# Designing a minibinder against a plant GH16 domain

Let's begin with a phenylalanine. It sits on a strand of our target, where its backbone pairs with a strand of the binder and its ring meets the binder's helix. That target is the GH16 domain of probable xyloglucan endotransglucosylase/hydrolase protein 30 from Arabidopsis thaliana.

Here is its sequence: FTNLNTLSFEESLSPLFGDANLVRSPDDLSVRLLLDRYTGSGFISSNMYQHGFYSSMIKLPADYTAGVVVAFYTSNGDVFEKTHDELDIEFLGNIKGKPWRFQTNLYGNGSTHRGREERYRLWFDPSKEFHRYSILWTPHKIIFWVDDVPIREVIRNDAMGADYPAKPMALYATIWDASDWATSGGKYKANYKFAPFVAEF

And here is the starting minibinder, 67 residues long: SPRRFFIVNLTGLSEEEIDEVYKELVQFLRENSPPTALAIEDGKLVVYFLDENGNVVDRYVLMELPR

Folding the sequences together gives this model.
Amino acid sequence: FTNLNTLSFEESLSPLFGDANLVRSPDDLSVRLLLDRYTGSGFISSNMYQHGFYSSMIKLPADYTAGVVVAFYTSNGDVFEKTHDELDIEFLGNIKGKPWRFQTNLYGNGSTHRGREERYRLWFDPSKEFHRYSILWTPHKIIFWVDDVPIREVIRNDAMGADYPAKPMALYATIWDASDWATSGGKYKANYKFAPFVAEF
Amino acid sequence: SPRRFFIVNLTGLSEEEIDEVYKELVQFLRENSPPTALAIEDGKLVVYFLDENGNVVDRYVLMELPR
């Protein structure tokens, strides 16, 4: 495994937005992304890759998280605005007593109207401890993992055509206020009495 | 200690090289995750969580399989 082209945070990532709410640990082995009433935050990989394996331990905000979305995803939408590719892992916050929601999605060549979203219930509380989330993207298949469980596999085939991601992508991670839609269709909004909301990587 | 975040660059690798990397990635995930076993039961994909002795301690239905 030591012969793989693995990249550390400092070597491979930079702030995307909300720089004051992106906090690196002193040893540079971890990052906290904060959401407060002023802004969310995010980071982006320094390079794009056409193909890759993207993996992170993530610990989500606890308590009341309605309206909050944490995302770990690949995209080239900053370069190919109308024809972008994307591979998503998304966490949708919830009201007290209900669990975080978890979903995956993918788009190729701007096919946002042909969404391939799948939703899952996690078998653990992702706010209590770190768990590992991973995306594999190869010329022929895409796999999403939660810990060592391959929760979704997408095998490339002719019927997909351009809907299979085929252009270089960067990795993103974000936390942001999705009060318009994330929890019960937008019925429950982010409550900044519980801010800052912290996602740890 | 294992890194919390990393990227493995697969750009330009052959199918054979990707297959070898895939095996290493799966092994990494297994070594750094709670132990599990997958099974098919009544048309469903099921995850069993195991203790350090290999005994089942929890069960979770992951998905329905196509007919």

However plausible they sound, all the structures and binding effects here are predictions, and none is measured. Mutations are always in the binder, and each variant is built on the running best and compared with it.

## The helix and the strands beside it

We start in the helix with Y22N/L25W. Y22 lies against target L136, I143 and W145, and L25 against target F1 and our phenylalanine, F53. For this variant, the predicted strength of binding persists, so we keep the starting design. N22 hardly reaches the target, while W25 spreads over its F53, S55, S134 and W145. Gain and loss may cancel.

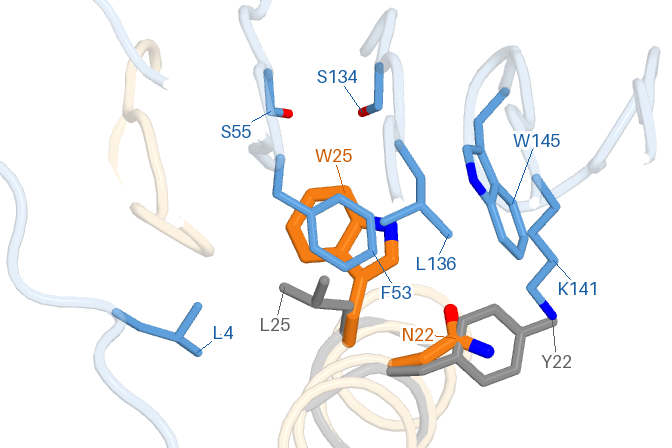
L25W and Y22N near target F53, L136 and W145, with old side chains gray, new ones orange and target residues blue. Throughout, dashed lines are the polar contacts of just the one model drawn; a bond that most other predictions lack is treated as absent in the text.

Next comes F6I/L25I/M63E. F6, in the first strand, touches target T6, F53 and S55, L25 sits as before, and loop residue M63 grazes target I151. This sequence is predicted to bind more tightly and becomes the running best. I6 meets target L4 and F53, I25 meets F53 and W145, and E63 makes little contact. The branched side chains may fit better around target F53, though we cannot credit any single mutation.

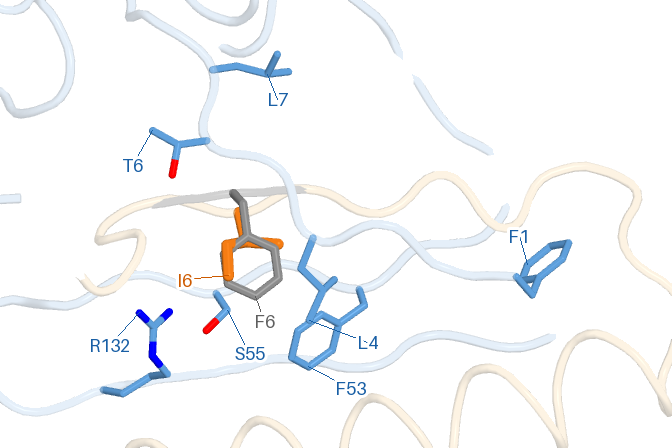
F6I near target L4, T6, F53 and S55.

Now take V47I, in the third strand, where valine touches target V149. By the model's reckoning, this variant is a stronger binder than the running best, and we carry it forward. I47 keeps that contact and reaches target W123, while binder L38 settles against V149. The extra carbon probably fills a hydrophobic gap.

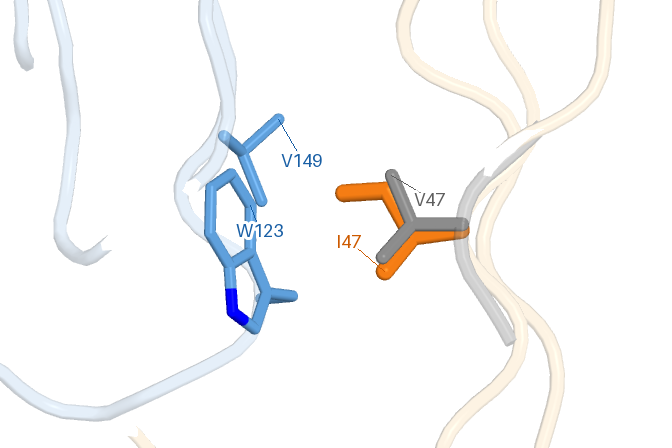
V47I with target W123 and V149.

## The second strand and the loops

Let's look at L38W/E63I/L65Q. L38 rests on target V149 and P150, E63 skims target R119 and Y120, and L65 lies along target R119 to R121, pairing backbones with R119. The predicted call is no change in binding, so we leave these behind. W38 holds only target P150, I63 stays peripheral, and Q65 preserves leucine's contacts, perhaps because backbone pairing holds it there.

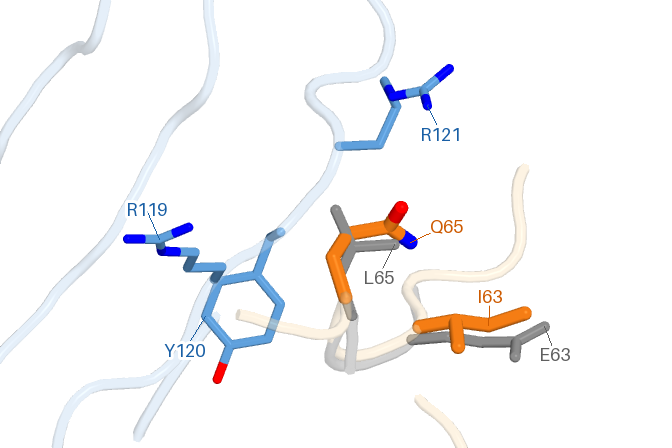
L65Q and E63I beside target R119, Y120 and R121.

S33G/L65I changes the same leucine along with S33, which touches target D147 and D148 and hydrogen-bonds to the D148 backbone. The calculation suggests poorer binding, and we drop the pair. G33 has no steady contact, and I65 keeps its backbone pairing but loses target R121. Either loss could matter, as could glycine's flexibility.

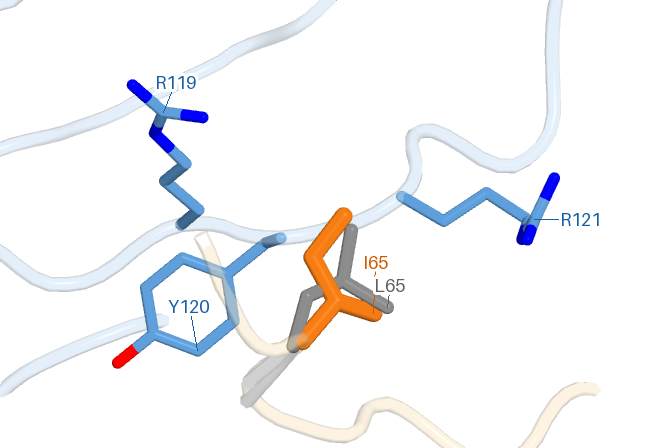
L65I beside target R119, Y120 and R121.

## The two ends of the binder

Consider F5M/T11S. F5 sits among target L13, F43 and L171, and T11 hydrogen-bonds to the backbone of target Q50. For this variant, computed binding strength holds steady, and the running best stands. M5 touches target F43, S56, F72 and F201, and S11 keeps the hydrogen bond, so each plausibly fills its predecessor's role.

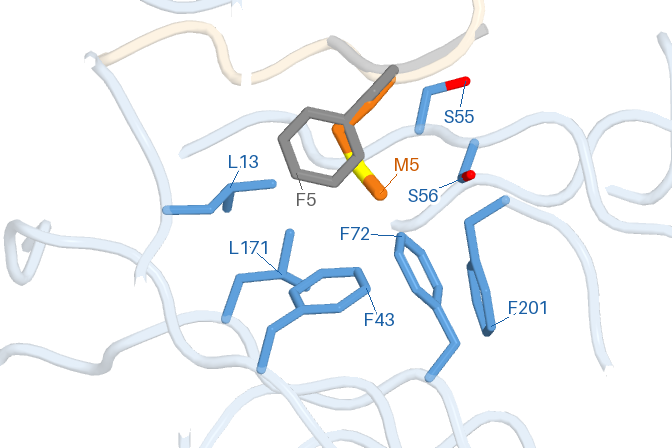
F5M among target F43, S56, F72 and F201.

What about F5I alone, in that same pocket? This sequence is expected to bind with unchanged tightness, and we set it aside. I5 contacts target L13, F43 and F201, suggesting that this hydrophobic pocket does not need an aromatic ring.

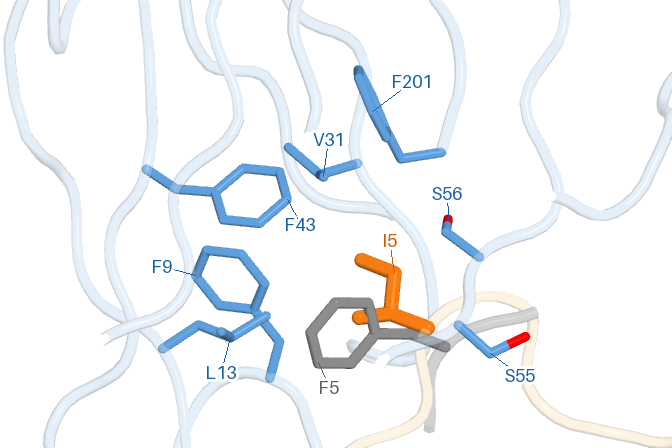
F5I among target L13, F43 and F201.

On to R3Y/R4L/F28Q. R3 and helix residue F28 both contact target L4 and R132, while R4 lies across target S30, M57, F130 and F201. By the model's reckoning, the variant only matches the running best, which stays. Y3 and Q28 turn to target F1, and the new leucine covers the same surface as arginine. Position 4 apparently can do without its charge.

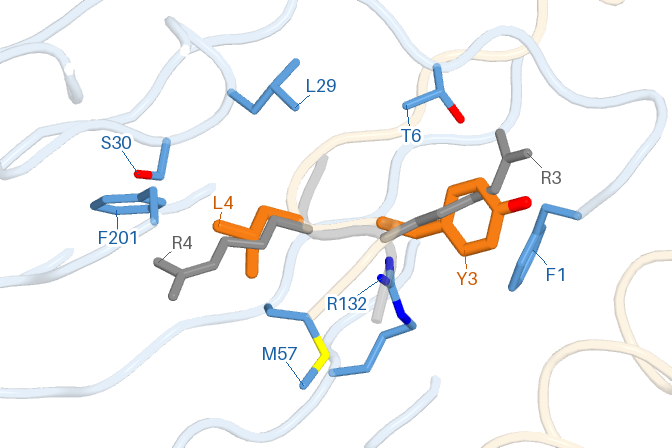
R4L and R3Y near target F1, T6, M57 and F201.

Now look at E15D/E64K. Helix residue E15 hydrogen-bonds to target H140, and E64 in the tail sits near the like charge of target E118. The prediction is that this does nothing to binding, so neither is kept. D15 retains the hydrogen bond, and K64 forms a salt bridge with E118. Competition from water may make that bridge worth little.

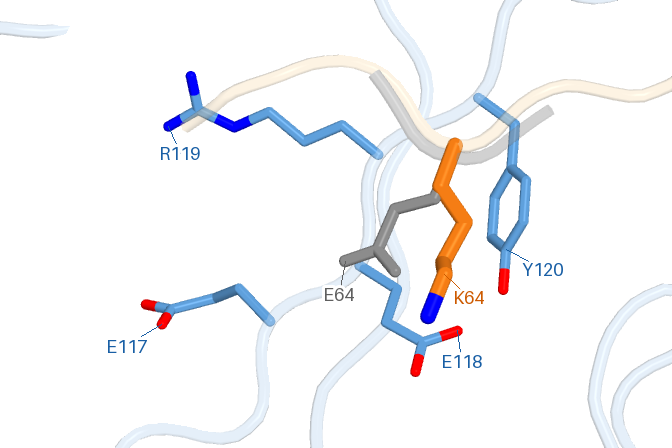
E64K near target E118 and Y120.

With R3P/F5M we return to R3, against target L4 and R132, and to F5 in its pocket. The calculation suggests slightly better binding, and this becomes the running best. P3 keeps the backbone hydrogen bond to target R132, and M5 touches target L13, F43, S56 and F201. Proline may stiffen the loop, but neither mutation is tested alone.

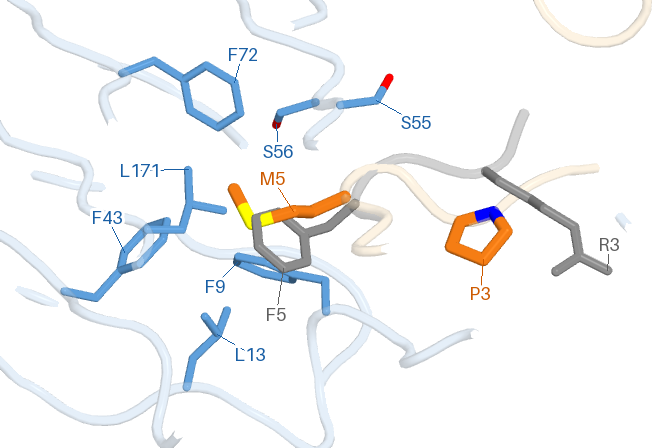
F5M and R3P, with target L13, F43 and S56.

## The first strand and its surroundings

L10Y changes a leucine that touches target H51 and G52 and pairs backbones with H51. For this variant, modelled binding strength persists, so leucine stays. Tyrosine keeps those contacts and adds target L136 and T138. The contacts do not explain why this brings no gain.

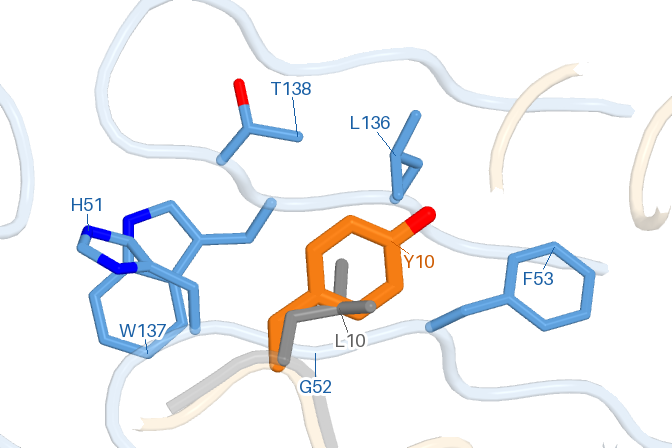
L10Y near target H51, G52, L136 and T138.

Next is I7H/T11Q/L45I. I7 nestles against target Y49, Y54 and L171, T11 holds target Q50, and L45 brushes target V149 to I151. The sequence is predicted to bind just as tightly, and we pass it over. H7 stays against both tyrosines and pairs backbones with target N5, Q11 still holds Q50, and I45 meets I151. The preserved contacts may be enough.

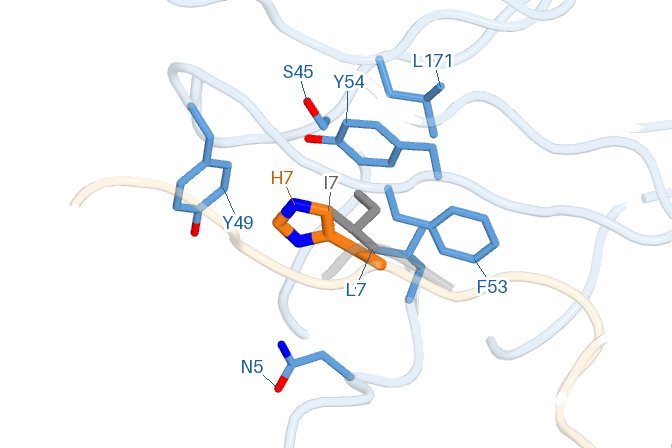
I7H near target N5, Y49 and Y54.

M5I/S33G/E64L alters the pocket methionine, the serine on target D147 and D148, and the glutamate beside target E118. By the model's reckoning, this is a weaker binder than the running best, and we discard it. I5 still occupies the pocket and L64 touches target E118 and Y120, but G33 again loses contact. Isoleucine is tolerated at position 5 earlier, and both weakened variants share S33G, so glycine is the likely cause, though never isolated.

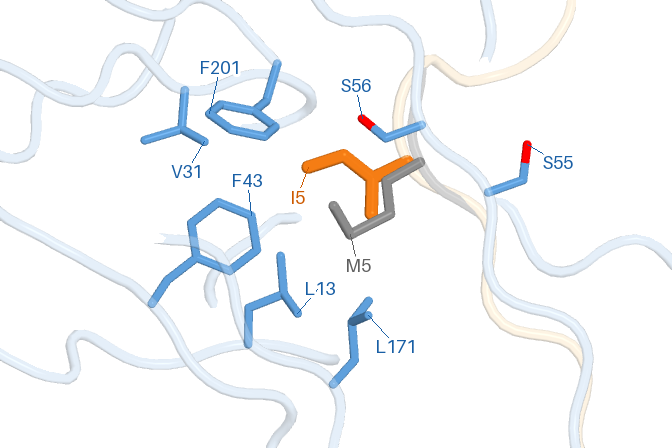
M5I among target L13, F43 and F201.

Let's examine T11S/E24S. T11 contacts target Q50, while helix residue E24 touches target F1 and hydrogen-bonds to the backbone of target T2. The predicted call is no effect on binding, and we keep neither. S11 now only grazes Q50, and S24 retains just F1, so the lost hydrogen bonds seem to contribute little.

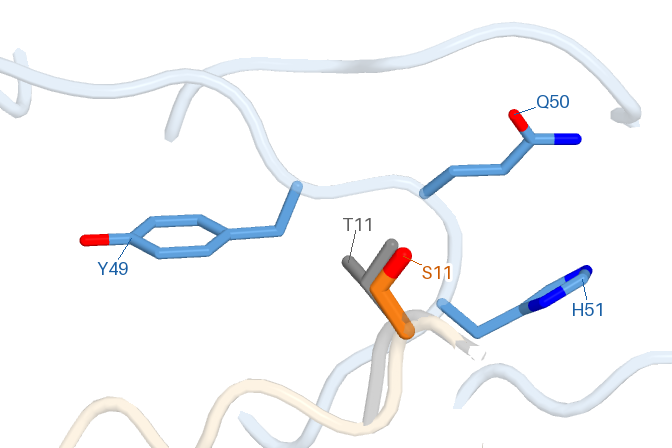
T11S beside target Y49, Q50 and H51.

I7L/T11Y/Y60H revisits I7 by the target's tyrosines and T11 by its Q50, and adds Y60, which leans on target W123 and bonds to the R121 backbone. The calculation suggests unchanged binding, so the running best remains. The new leucine keeps target Y49 and L171, Y11 touches Q50 without the hydrogen bond, and H60 keeps both partners. Histidine plausibly serves as another hydrogen-bonding ring.

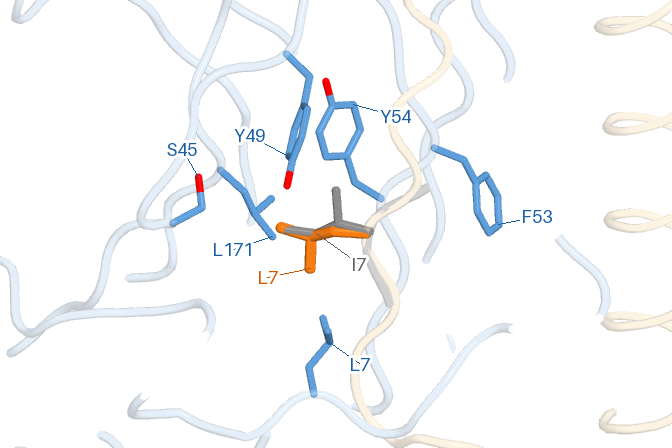
I7L near target Y49, Y54 and L171.

## The target's charged residues

Take R4Y/T11F/T36K. R4 covers the patch around target M57, T11 meets target Q50, and T36, in the second strand, hydrogen-bonds to target D148. For this variant, expected binding strength stays level, and nothing is carried forward. Y4 covers the same patch, F11 touches Q50, and K36 makes a salt bridge with D148, perhaps just trading one polar contact for another.

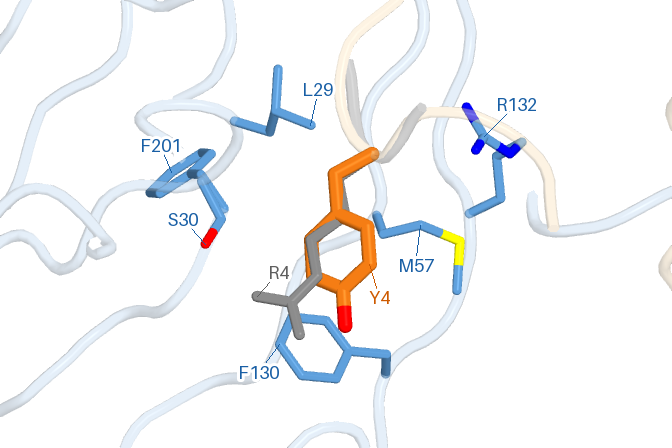
R4Y near target S30, M57, F130 and F201.

In N9D/F28Y/E64K, the old residues touch target Y49, target F1 and R132, and target E118, respectively. This sequence is predicted to bind with unchanged tightness, and it is not adopted. D9 stays on Y49, Y28 adds target L4, and K64 bridges to E118. Once again, pairing charges there seems to offer little.

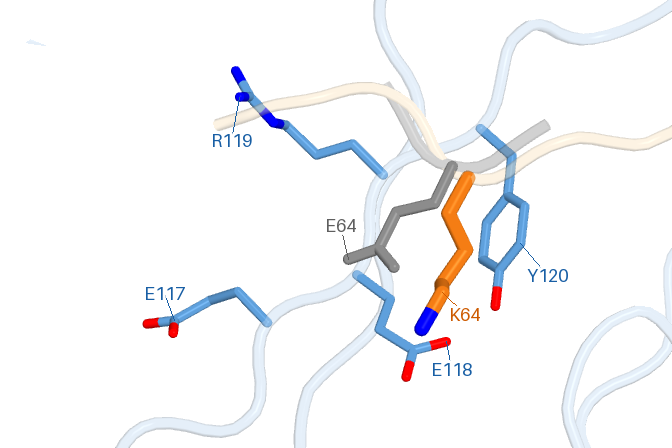
E64K beside target E117, E118 and Y120.

## The interface as a whole

Our best design carries R3P/F5M/F6I/L25I/V47I/M63E. It is predicted to bind far better than the start, and its modelled interface is confident.

Here is its sequence: SPPRMIIVNLTGLSEEEIDEVYKEIVQFLRENSPPTALAIEDGKLVIYFLDENGNVVDRYVLEELPR

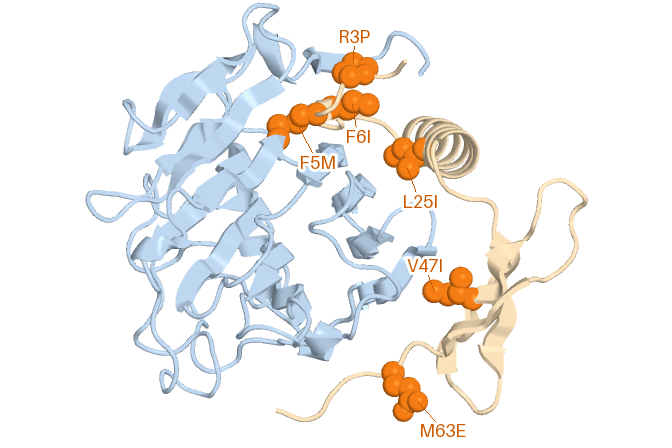
The whole final complex, with the target pale blue, the binder pale orange and side chains that differ from the start as orange spheres.

So what does this target want? The predictions favor a binder strand that pairs with the target backbone from H51 to M57, with a hydrophobic side chain at position 5, where phenylalanine, methionine and isoleucine all serve. They favor isoleucines at binder positions 6 and 25, near target F53, although those arrive together with E63. The clearest single preference is isoleucine over valine at 47, spanning target W123 and V149, and proline at 3 with methionine at 5 adds a little.

Binder positions 4 and 11 appear tolerant, and neither larger rings at 10 and 38 nor salt bridges from 36 and 64 show a predicted benefit in these variants. Finally, the predictions favor keeping serine at 33, hydrogen-bonded to the backbone of target D148, and avoiding glycine there.